The target is a viral tail assembly chaperone.

Target sequence: MAGVIDNVKAHFDSQEVKILDVPEWGDEEGPLKIYVKPLTLAESKRLYKMATNSDLEVMVNAIILKALDKDGKNLFTIADKPDFMHKADVGVISLVAADILGSIPSEDAEKF

Starting nanobody, numbered sequentially along the chain: QVQLQESGGGLVQAGGSLRLSCAASRSIDGVKVLNWYRQPPGMQRELVATITNAGLTLYADSVKGRFTISRDRARNTVYLQMNSLKPEDTGVYYCNAITRPRGATSATEYWGQGTQVTVSS

This is the structural model for those sequences.
């Protein structure tokens, strides 16, 4: 056996791509579907490093870095960041970012 | 039916502290994020602090290092501890919960009625 690290990697690779429906960013054909792969520690570090003015930018950075289409291509680019920061609904941003940044919590963690 | 109720606001001198509470009238399922907003006099409402269901906390730059968002799941309550208050922190503070129960296709937002915070110089 090459080592226990192979088990850690296998677990990570076995996780399914998360699909998020975002009606607010959809069109007449339906809600926008966002595909999200599991967040790595390296990605998490990058999201915070990119948040130079406010750590609320982490939410927008998470969407830009992690939101994929059905083909695995990024839906957004860094060029979209000013529009997210100034011309998008903060509540929708926070909801989508929470799903991207969160691991799947227990049902108790989802209770208020 | 579910109502959020803020409390703990009031008049405080600059440099002082307040702790805001936001309690839900009953347990809410599917919480994705809990937010505190504030509306300064004559200005638009702005996001101040976020806590996600995974426990990640994020703050506006103007309050980072001075404010702390936290939650007590047993009491269905979210808090905002506000230290080193400045006159610029004056405004109405609102609690917000955004939920999407498992299996739901759309999110539901809950808002409190707001609590006034006034910081005198």
């Amino acid at each position: 056996m090459a080592g226990v690290i192979d088990n850690v990697k296998a677990h990570f690779d076995s996780q399914e791509v998360k699909i998020l429906d975002v009606p607010e960013w959809g069109d007449e054909e339906g809600p926008l579907k966002i595909y999200v792969k599991p967040l790595t520690l390296a990605e998490s570090k990058r999201l915070y490093k990119m948040a130079t003015n406010s750590d609320l930018e982490v939410m927008v950075n998470a969407i830009i870095l992690k939101a994929l289409d059905k083909d695995g291509k990024n839906l957004f680019t860094i060029a979209d960041k000013p529009d997210f920061m100034h011309k998008a609904d903060v509540g929708v941003i926070s909801l989508v970012a929470a799903d991207i940044l969160g691991s799947i919590p227990s049902e108790d963690a989802e209770k208020f | 039916q579910v109502q959020l109720q803020e409390s703990g606001g009031g008049l405080v001198q600059a440099g002082g502290s307040l702790r805001l509470s936001c309690a839900a009238s009953r347990s809410i399922d599917g919480v994705k994020v809990l937010n505190w907003y504030r509306q300064p006099p004559g200005m638009q409402r702005e996001l101040v602090a976020t806590i996600t269901n995974a426990g990640l906390t994020l703050y506006a730059d103007s309050v980072k290092g001075r404010f702390t968002i936290s939650r007590d799941r047993a009491r269905n309550t979210v808090y905002l501890q506000m230290n080193s208050l400045k006159p610029e922190d004056t405004g109405v503070y609102y609690c917000n919960a955004i939920t999407r129960p498992r299996g739901a296709t759309s999110a539901t937002e809950y808002w409190g009625q707001g609590t006034q915070v006034t910081v005198s110089s």

Every statement about binding here rests on the scoring of predicted structures, so structures and outcomes alike are computed rather than measured.

Round 1 changes the binder by Ile28→Leu in CDR1, with Asn53→Glu and Ala54→Ser in CDR2. Computed binding is essentially unaltered, and the starting design remains the current lead. Ser54 gains a hydrogen bond to target Ser103, but the pose shifts, position 28 lets go of target Phe112, and position 53 leaves target Pro105. Gains and losses may roughly cancel.

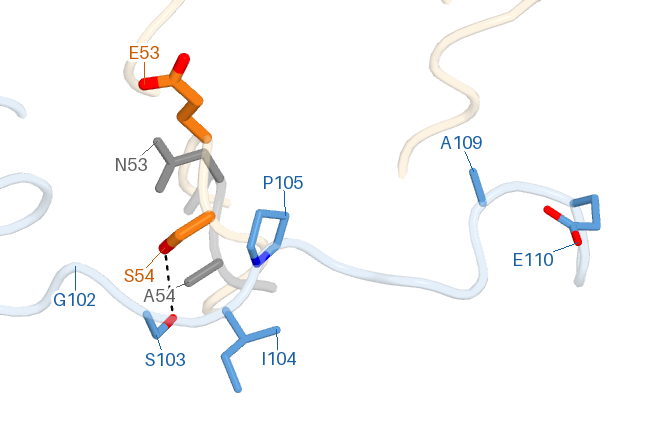
Ala54→Ser and Asn53→Glu near target Ser103 and Pro105, with old side chains gray, new ones orange and target residues blue. In every panel, a dashed line is a polar contact in that particular model; some don't hold up in repeat predictions, and the text doesn't count them.

Round 2 sets Val31→Ala and Tyr59→Ile against the current lead: predicted binding is weaker. In CDR1, Val31 pairs its backbone with target Glu110 and rests against both Glu110 and Phe112. The smaller alanine keeps only the Phe112 contact. Position 59 hardly reaches the target with either side chain, making position 31 the likelier cause.

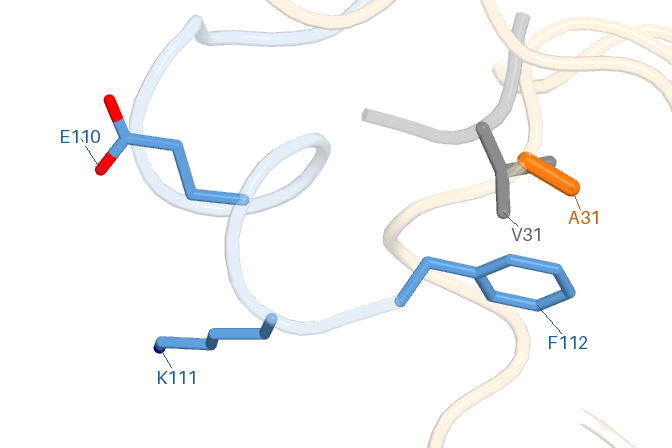
Val31→Ala beside target Glu110, Lys111 and Phe112.

Round 3 combines Gly30→His, Asn53→Tyr and Tyr59→Ile, which are predicted to be affinity-neutral. Tyr53 lies against target Pro105, as the asparagine does, while His30 lacks the glycine's backbone hydrogen bond to target Glu110. The shifted pose loses some grip on target Phe112 but brings binder Val33 onto target Leu95, which may compensate.

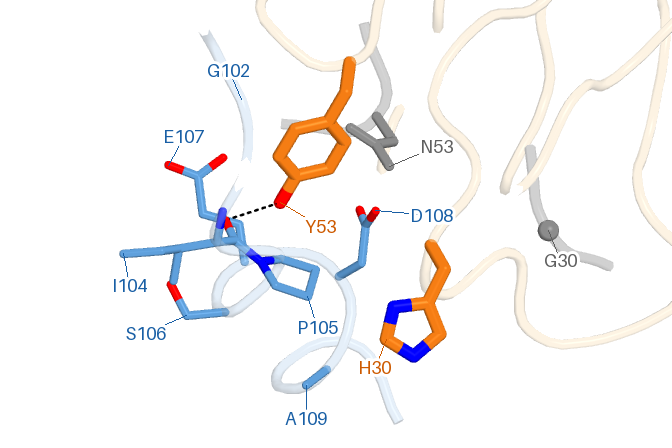
Asn53→Tyr and Gly30→His with the target stretch from Ile104 to Ala109.

Round 4 brings Tyr59→Met, Arg100→Glu and Arg102→Gln, and the computed result is weaker binding. The two CDR3 arginines form salt bridges with target Asp99 and Glu110, respectively. Both bridges disappear, Glu100 puts a negative charge beside Asp99, and the binder adopts a different pose. Lost charge complementarity is a plausible explanation.

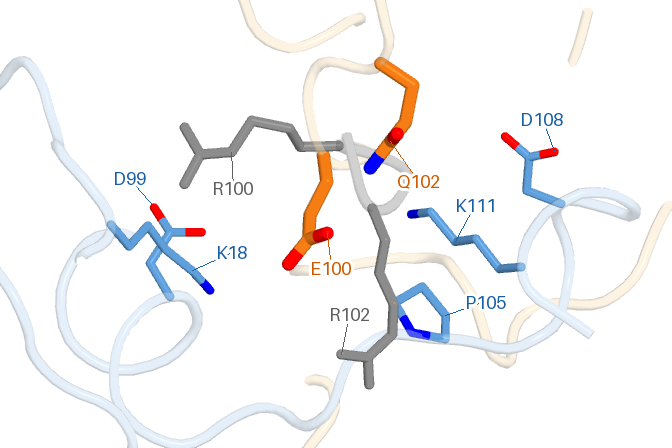
Arg100→Glu and Arg102→Gln near target Asp99, Asp108 and Lys111, with the old binder laid onto the new pose.

Round 5 compares Lys32→Phe, Leu56→Ile and Leu58→Ile with the current lead: predicted binding is far weaker. In the lead, binder Lys32 bridges target Asp99 and Glu110, binder Leu56 touches target Leu101, and binder Leu58 sits among target Tyr48, Asp55, Val58 and Met59. Phenylalanine cannot form salt bridges, and isoleucine branches differently from leucine. The variant cannot be placed reliably, so these effects remain unseparated.

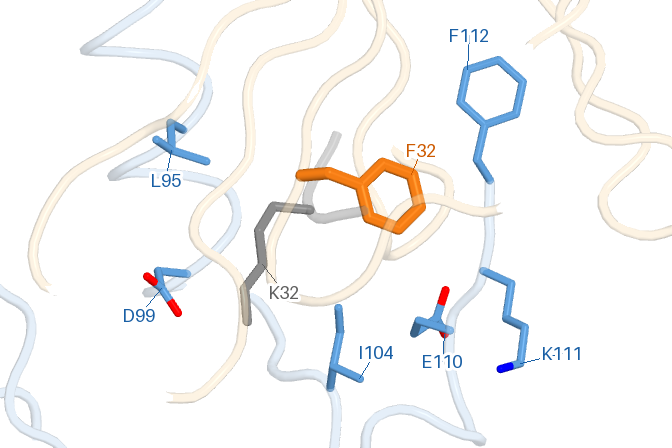
Lys32→Phe with target Leu95, Asp99 and Glu110.

Round 6 introduces Asp29→Trp, Leu58→Arg and Tyr59→Arg, a set predicted to be strongly affinity-reducing. No dependable complex emerges. Binder positions 29 and 59 only graze the target in the lead, so suspicion falls on Arg58, which puts a charge where leucine meets a largely nonpolar patch.

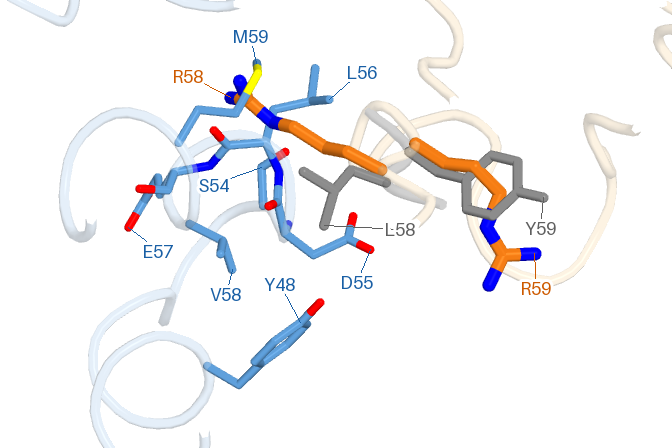
Leu58→Arg and Tyr59→Arg near target Tyr48, Asp55 and Met59, with the variant laid onto the earlier design's pose.

Round 7 tries Ile28→Leu, Gly30→Asn and Leu34→Met, all in CDR1, and computed binding is about the same. Leu28 and Met34 both keep contact with target Phe112. Binder positions 30 and 31 lose their backbone bonds to target Glu110, while Phe112 trades binder Leu4 and Ala24 for Ile51, Asn53 and Arg71. The target's tail seems to find a comparable seat.

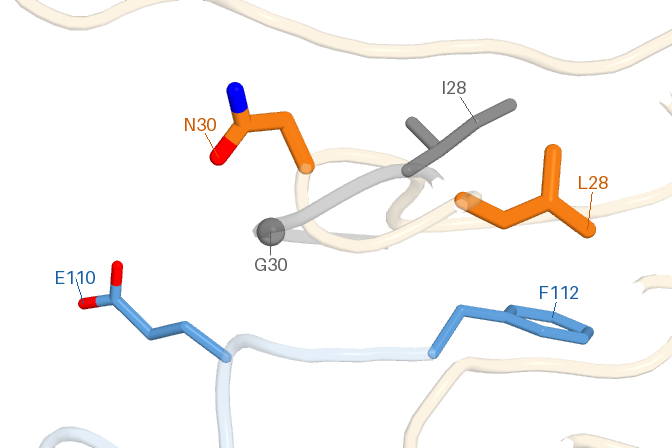
Ile28→Leu and Gly30→Asn beside target Glu110 and Phe112.

Round 8 weighs Ile28→Val, Asp29→Asn and Thr57→Ser against the current lead: predicted binding is stronger, and all three are carried forward. Val28 preserves the backbone bond and packing with target Phe112, Asn29 stays peripheral, and Ser57 just reaches target Asp55. Binder Val31 gains contact with target Lys111, and binder Ala97 with Phe112, though other contacts go. Removing a negative charge near the acidic tail may help, but the contacts offer no clear cause.

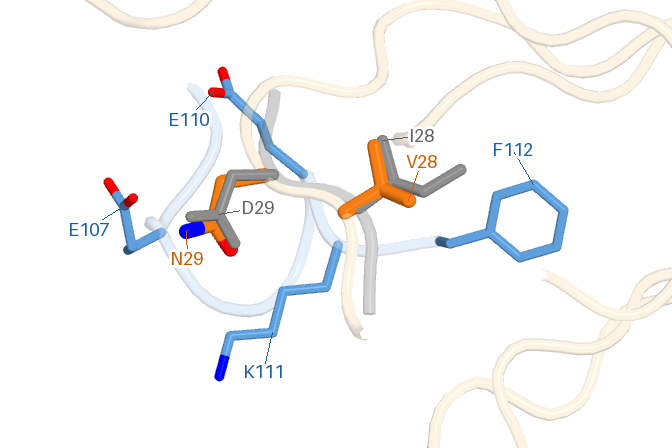
Ile28→Val and Asp29→Asn with target Glu107, Glu110, Lys111 and Phe112.

Round 9 pairs Lys32→Phe with Asn35→Ser, and the prediction marks them as strongly affinity-reducing. The substitutions remove the lysine that bridges target Asp99 and Glu110 and shorten the side chain that hydrogen-bonds to target Ser94. Once again, a design carrying Phe32 has no trustworthy pose, although Ser35 may share the blame.

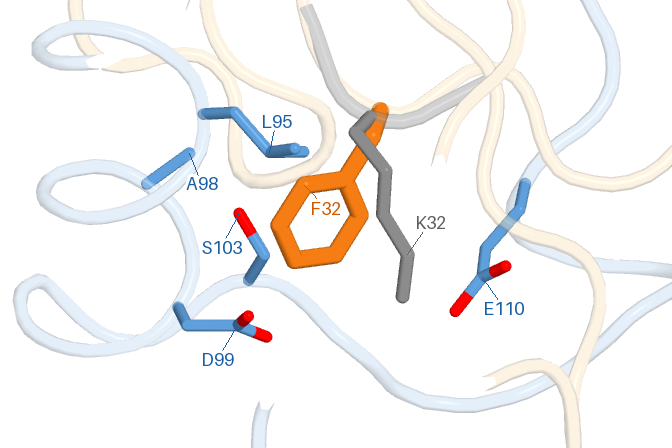
Lys32→Phe near target Leu95, Ala98, Asp99 and Glu110.

Round 10 makes Asn29→Arg and Tyr59→Ile, for which the computation gives tighter binding. Both enter the current lead. Whereas Asn29 only brushes the tail, Arg29 forms a salt bridge with target Glu107, despite lying near the positive target Lys111. Ile59 makes no lasting contact and has already appeared in weaker and equivalent designs, so the new bridge is the more plausible contributor.

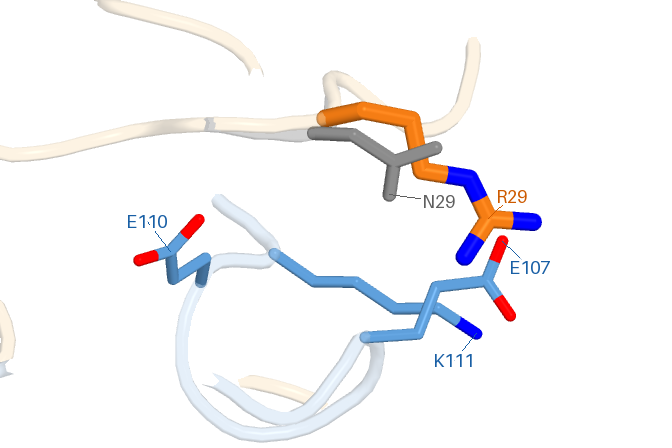
Asn29→Arg with target Glu107, Glu110 and Lys111, the old binder being laid onto the new pose.

Round 11 tests Val28→Ile, Val33→Ile and Ser57→Thr against the current lead: modelled binding is weaker. Position 28 keeps its hold on target Phe112. Position 33, however, moves from target Ser94 and Leu95 to Ala98, and position 57 loses the backbone hydrogen bond to target Asp55 that it makes in the lead. Binder Lys32 also loses its bridge to target Asp99, perhaps disturbed by its bulkier neighbor.

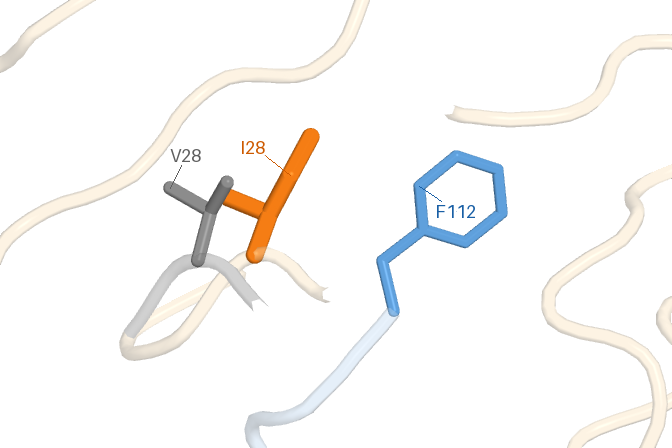
Val28→Ile beside target Phe112.

Round 12 groups Lys32→Tyr, Leu56→Val and Leu58→Lys, which are expected to reduce affinity greatly. In the lead, the two CDR2 leucines together cover target Asp55, Leu56, Val58, Met59 and Val90. Shortening one and charging the other probably spoils that packing, while tyrosine cannot replace the salt bridges of binder Lys32. With no reliable placement of the variant, this remains inference.

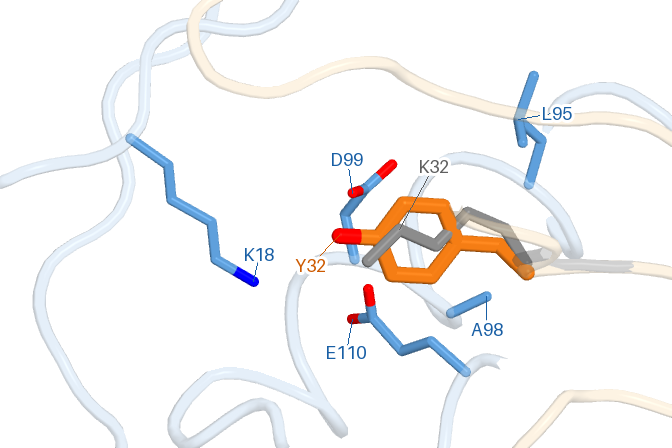
Lys32→Tyr near target Leu95, Asp99 and Glu110, with the variant laid onto the earlier design's pose.

Round 13 applies Ala54→Val, Leu56→Arg and Ile98→Leu, and computed binding is far weaker. In the lead, binder Leu56 lies on target Asp55, Val58 and Met59, and Ile98 in CDR3 lies on target Leu95. Arginine may suit the first site poorly and leucine may misfit the second, but the variant's pose is too uncertain to tell.

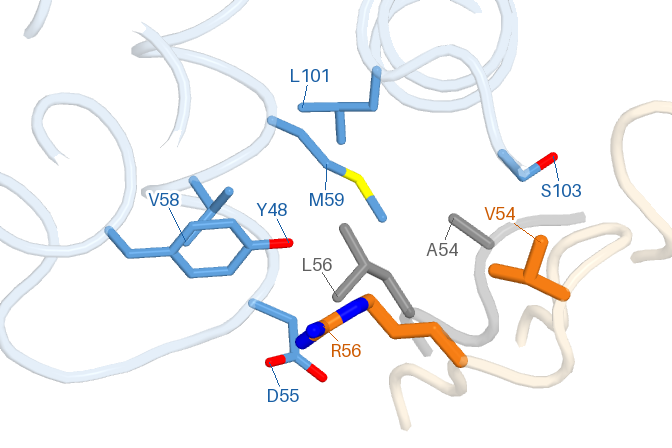
Leu56→Arg and Ala54→Val with target Asp55, Val58, Met59 and Leu101.

Round 14 puts Leu34→Val and Ser57→Ile up against the current lead: predicted binding is far weaker. Val34 still touches target Phe112, but Ile57 loses the backbone bond to target Asp55, and neighboring binder Leu56 exchanges Asp55 for target Leu101. CDR2 may sit less well, although these modest changes do not fully explain so large a drop.

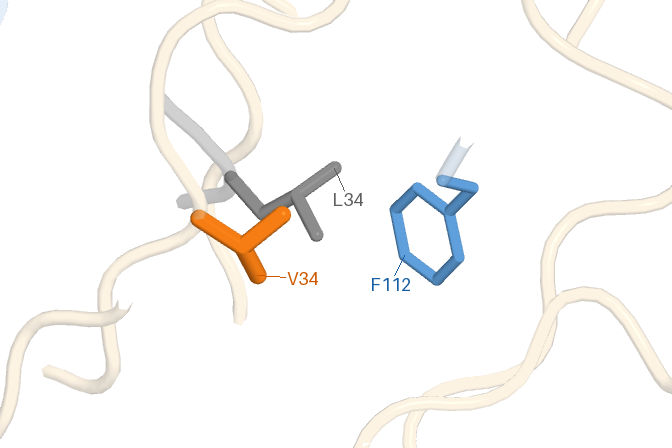
Leu34→Val beside target Phe112.

Round 15 joins Val31→Ile with Arg100→Glu, a pair modelled as strongly affinity-reducing. Ile31 retains contact with target Phe112 but loses Lys111 and the backbone bond to Glu110. Glu100 gives up the arginine's packing against target Leu20 and turns a salt bridge with target Asp99 into a meeting of like charges. The pose shifts, and either substitution could contribute.

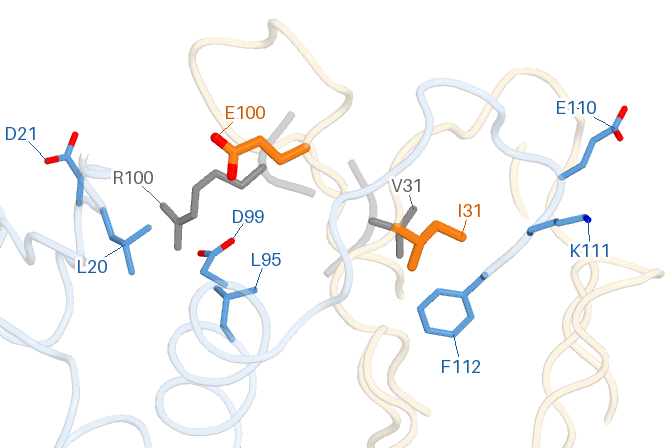
Arg100→Glu and Val31→Ile with target Leu20, Asp99, Glu110 and Phe112.

Round 16 introduces Leu34→Lys, Thr50→Ile and Ala54→Val. Computed binding is tighter, and all three join the current lead. Lys34 keeps the packing against target Phe112 and adds a hydrogen bond to its backbone, as suits a long aliphatic chain with a polar tip. In CDR2, marginal contacts become real packing, with Ile50 on target Val90 and Ser94 and Val54 on target Leu101. Each looks useful, but none is tested alone.

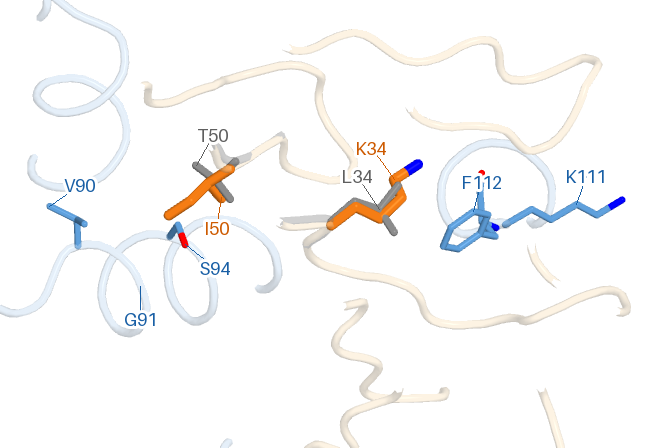
Thr50→Ile and Leu34→Lys with target Val90, Ser94 and Phe112.

Round 17 compares Val28→Glu and Ile50→His with the current lead: predicted binding is far weaker. His50 keeps the packing against target Val90 and Ser94 and even adds a hydrogen bond to Ser94. Glu28, however, loses the backbone bond to target Phe112, which also leaves binder Leu4 and Ala24. A similar rearrangement is tolerated in round 7, so the cost may lie in placing polar side chains at nonpolar sites.

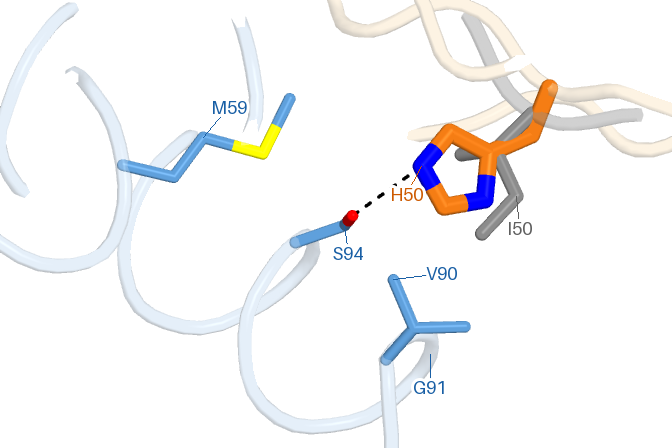
Ile50→His among target Met59, Val90, Gly91 and Ser94.

Round 18 makes Val31→Met and Arg100→Lys, which the prediction classes as strongly affinity-reducing. Lys100 keeps the charge, yet loses the salt bridge to target Asp99 and the hydrogen bond to the backbone of target Asp21. Arginine's reach and branched tip may therefore matter. Met31 loses contact with target Lys111, and binder positions 28 and 30 lose their backbone bonds to the tail.

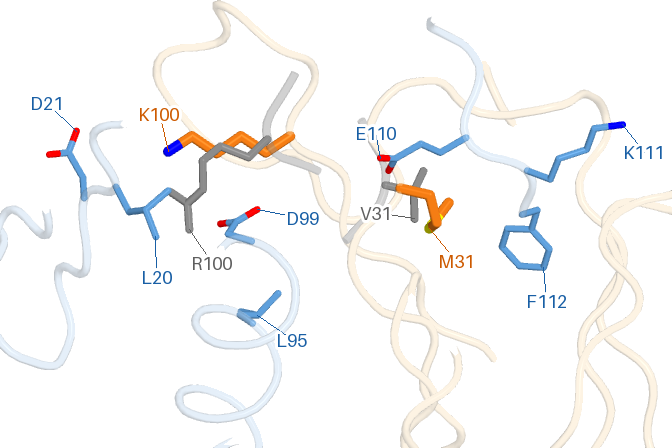
Val31→Met and Arg100→Lys with target Asp21, Asp99, Lys111 and Phe112.

Round 19 combines Gly30→His, Lys34→Tyr and Ile50→His, and computed binding is far weaker. His30 drops the backbone bond to target Glu110, and Tyr34 keeps neither the lysine's packing nor its hydrogen bond with target Phe112. His50 again bonds to target Ser94, which apparently cannot make up for a loosened tail.

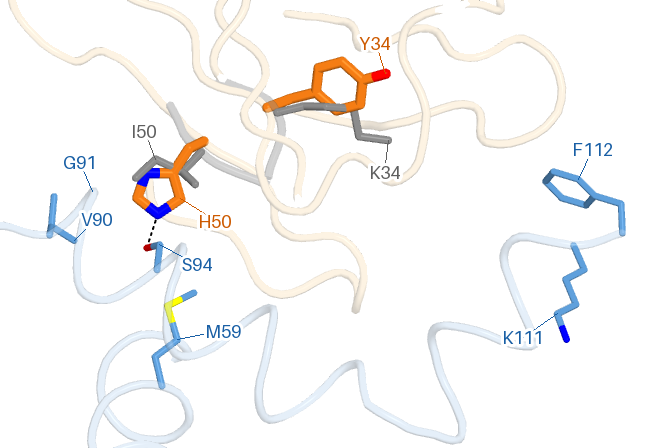
Ile50→His and Lys34→Tyr with target Val90, Ser94 and Phe112.

The best design overall comes from round 16 and is predicted to bind far better than the start, with a confidently modelled interface. It carries Ile28→Val, Asp29→Arg, Leu34→Lys, Thr50→Ile, Ala54→Val, Thr57→Ser and Tyr59→Ile.

Final sequence: QVQLQESGGGLVQAGGSLRLSCAASRSVRGVKVKNWYRQPPGMQRELVAIITNVGLSLIADSVKGRFTISRDRARNTVYLQMNSLKPEDTGVYYCNAITRPRGATSATEYWGQGTQVTVSS

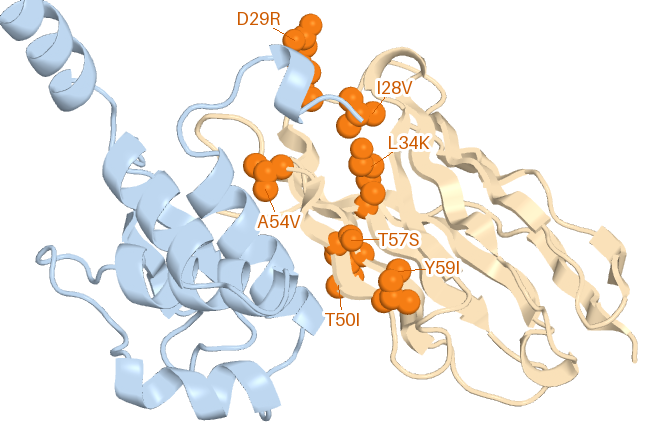
The whole final complex, with the target pale blue, the binder pale orange and side chains that differ from the start as orange spheres.

The predictions favor a binder that holds the target's C-terminal tail with CDR1, although grouped substitutions make every single-position preference an inference. Binder Val28, Gly30 and Val31 pair with the tail's backbone, while binder Leu4, Ala24, Val31, Lys34 and Ala97 surround target Phe112. The target's acidic residues call for positive partners: binder Arg29 for Glu107, Lys32 for Asp99 and Glu110, and Arg100 for Asp99. Against the target's helices, the predictions favor aliphatic CDR2 side chains, namely Ile50, Val54, Leu56 and Leu58, with a small serine at 57.

The predictions disfavor designs with an aromatic residue at binder position 32, glutamate at 28 or 100, histidine at 50, or a charge at 56 or 58. Even conservative replacements of binder Val31, Leu56, Leu58 and Arg100 appear only in designs predicted to bind more weakly, so these positions seem to need a particular shape as well as suitable chemistry.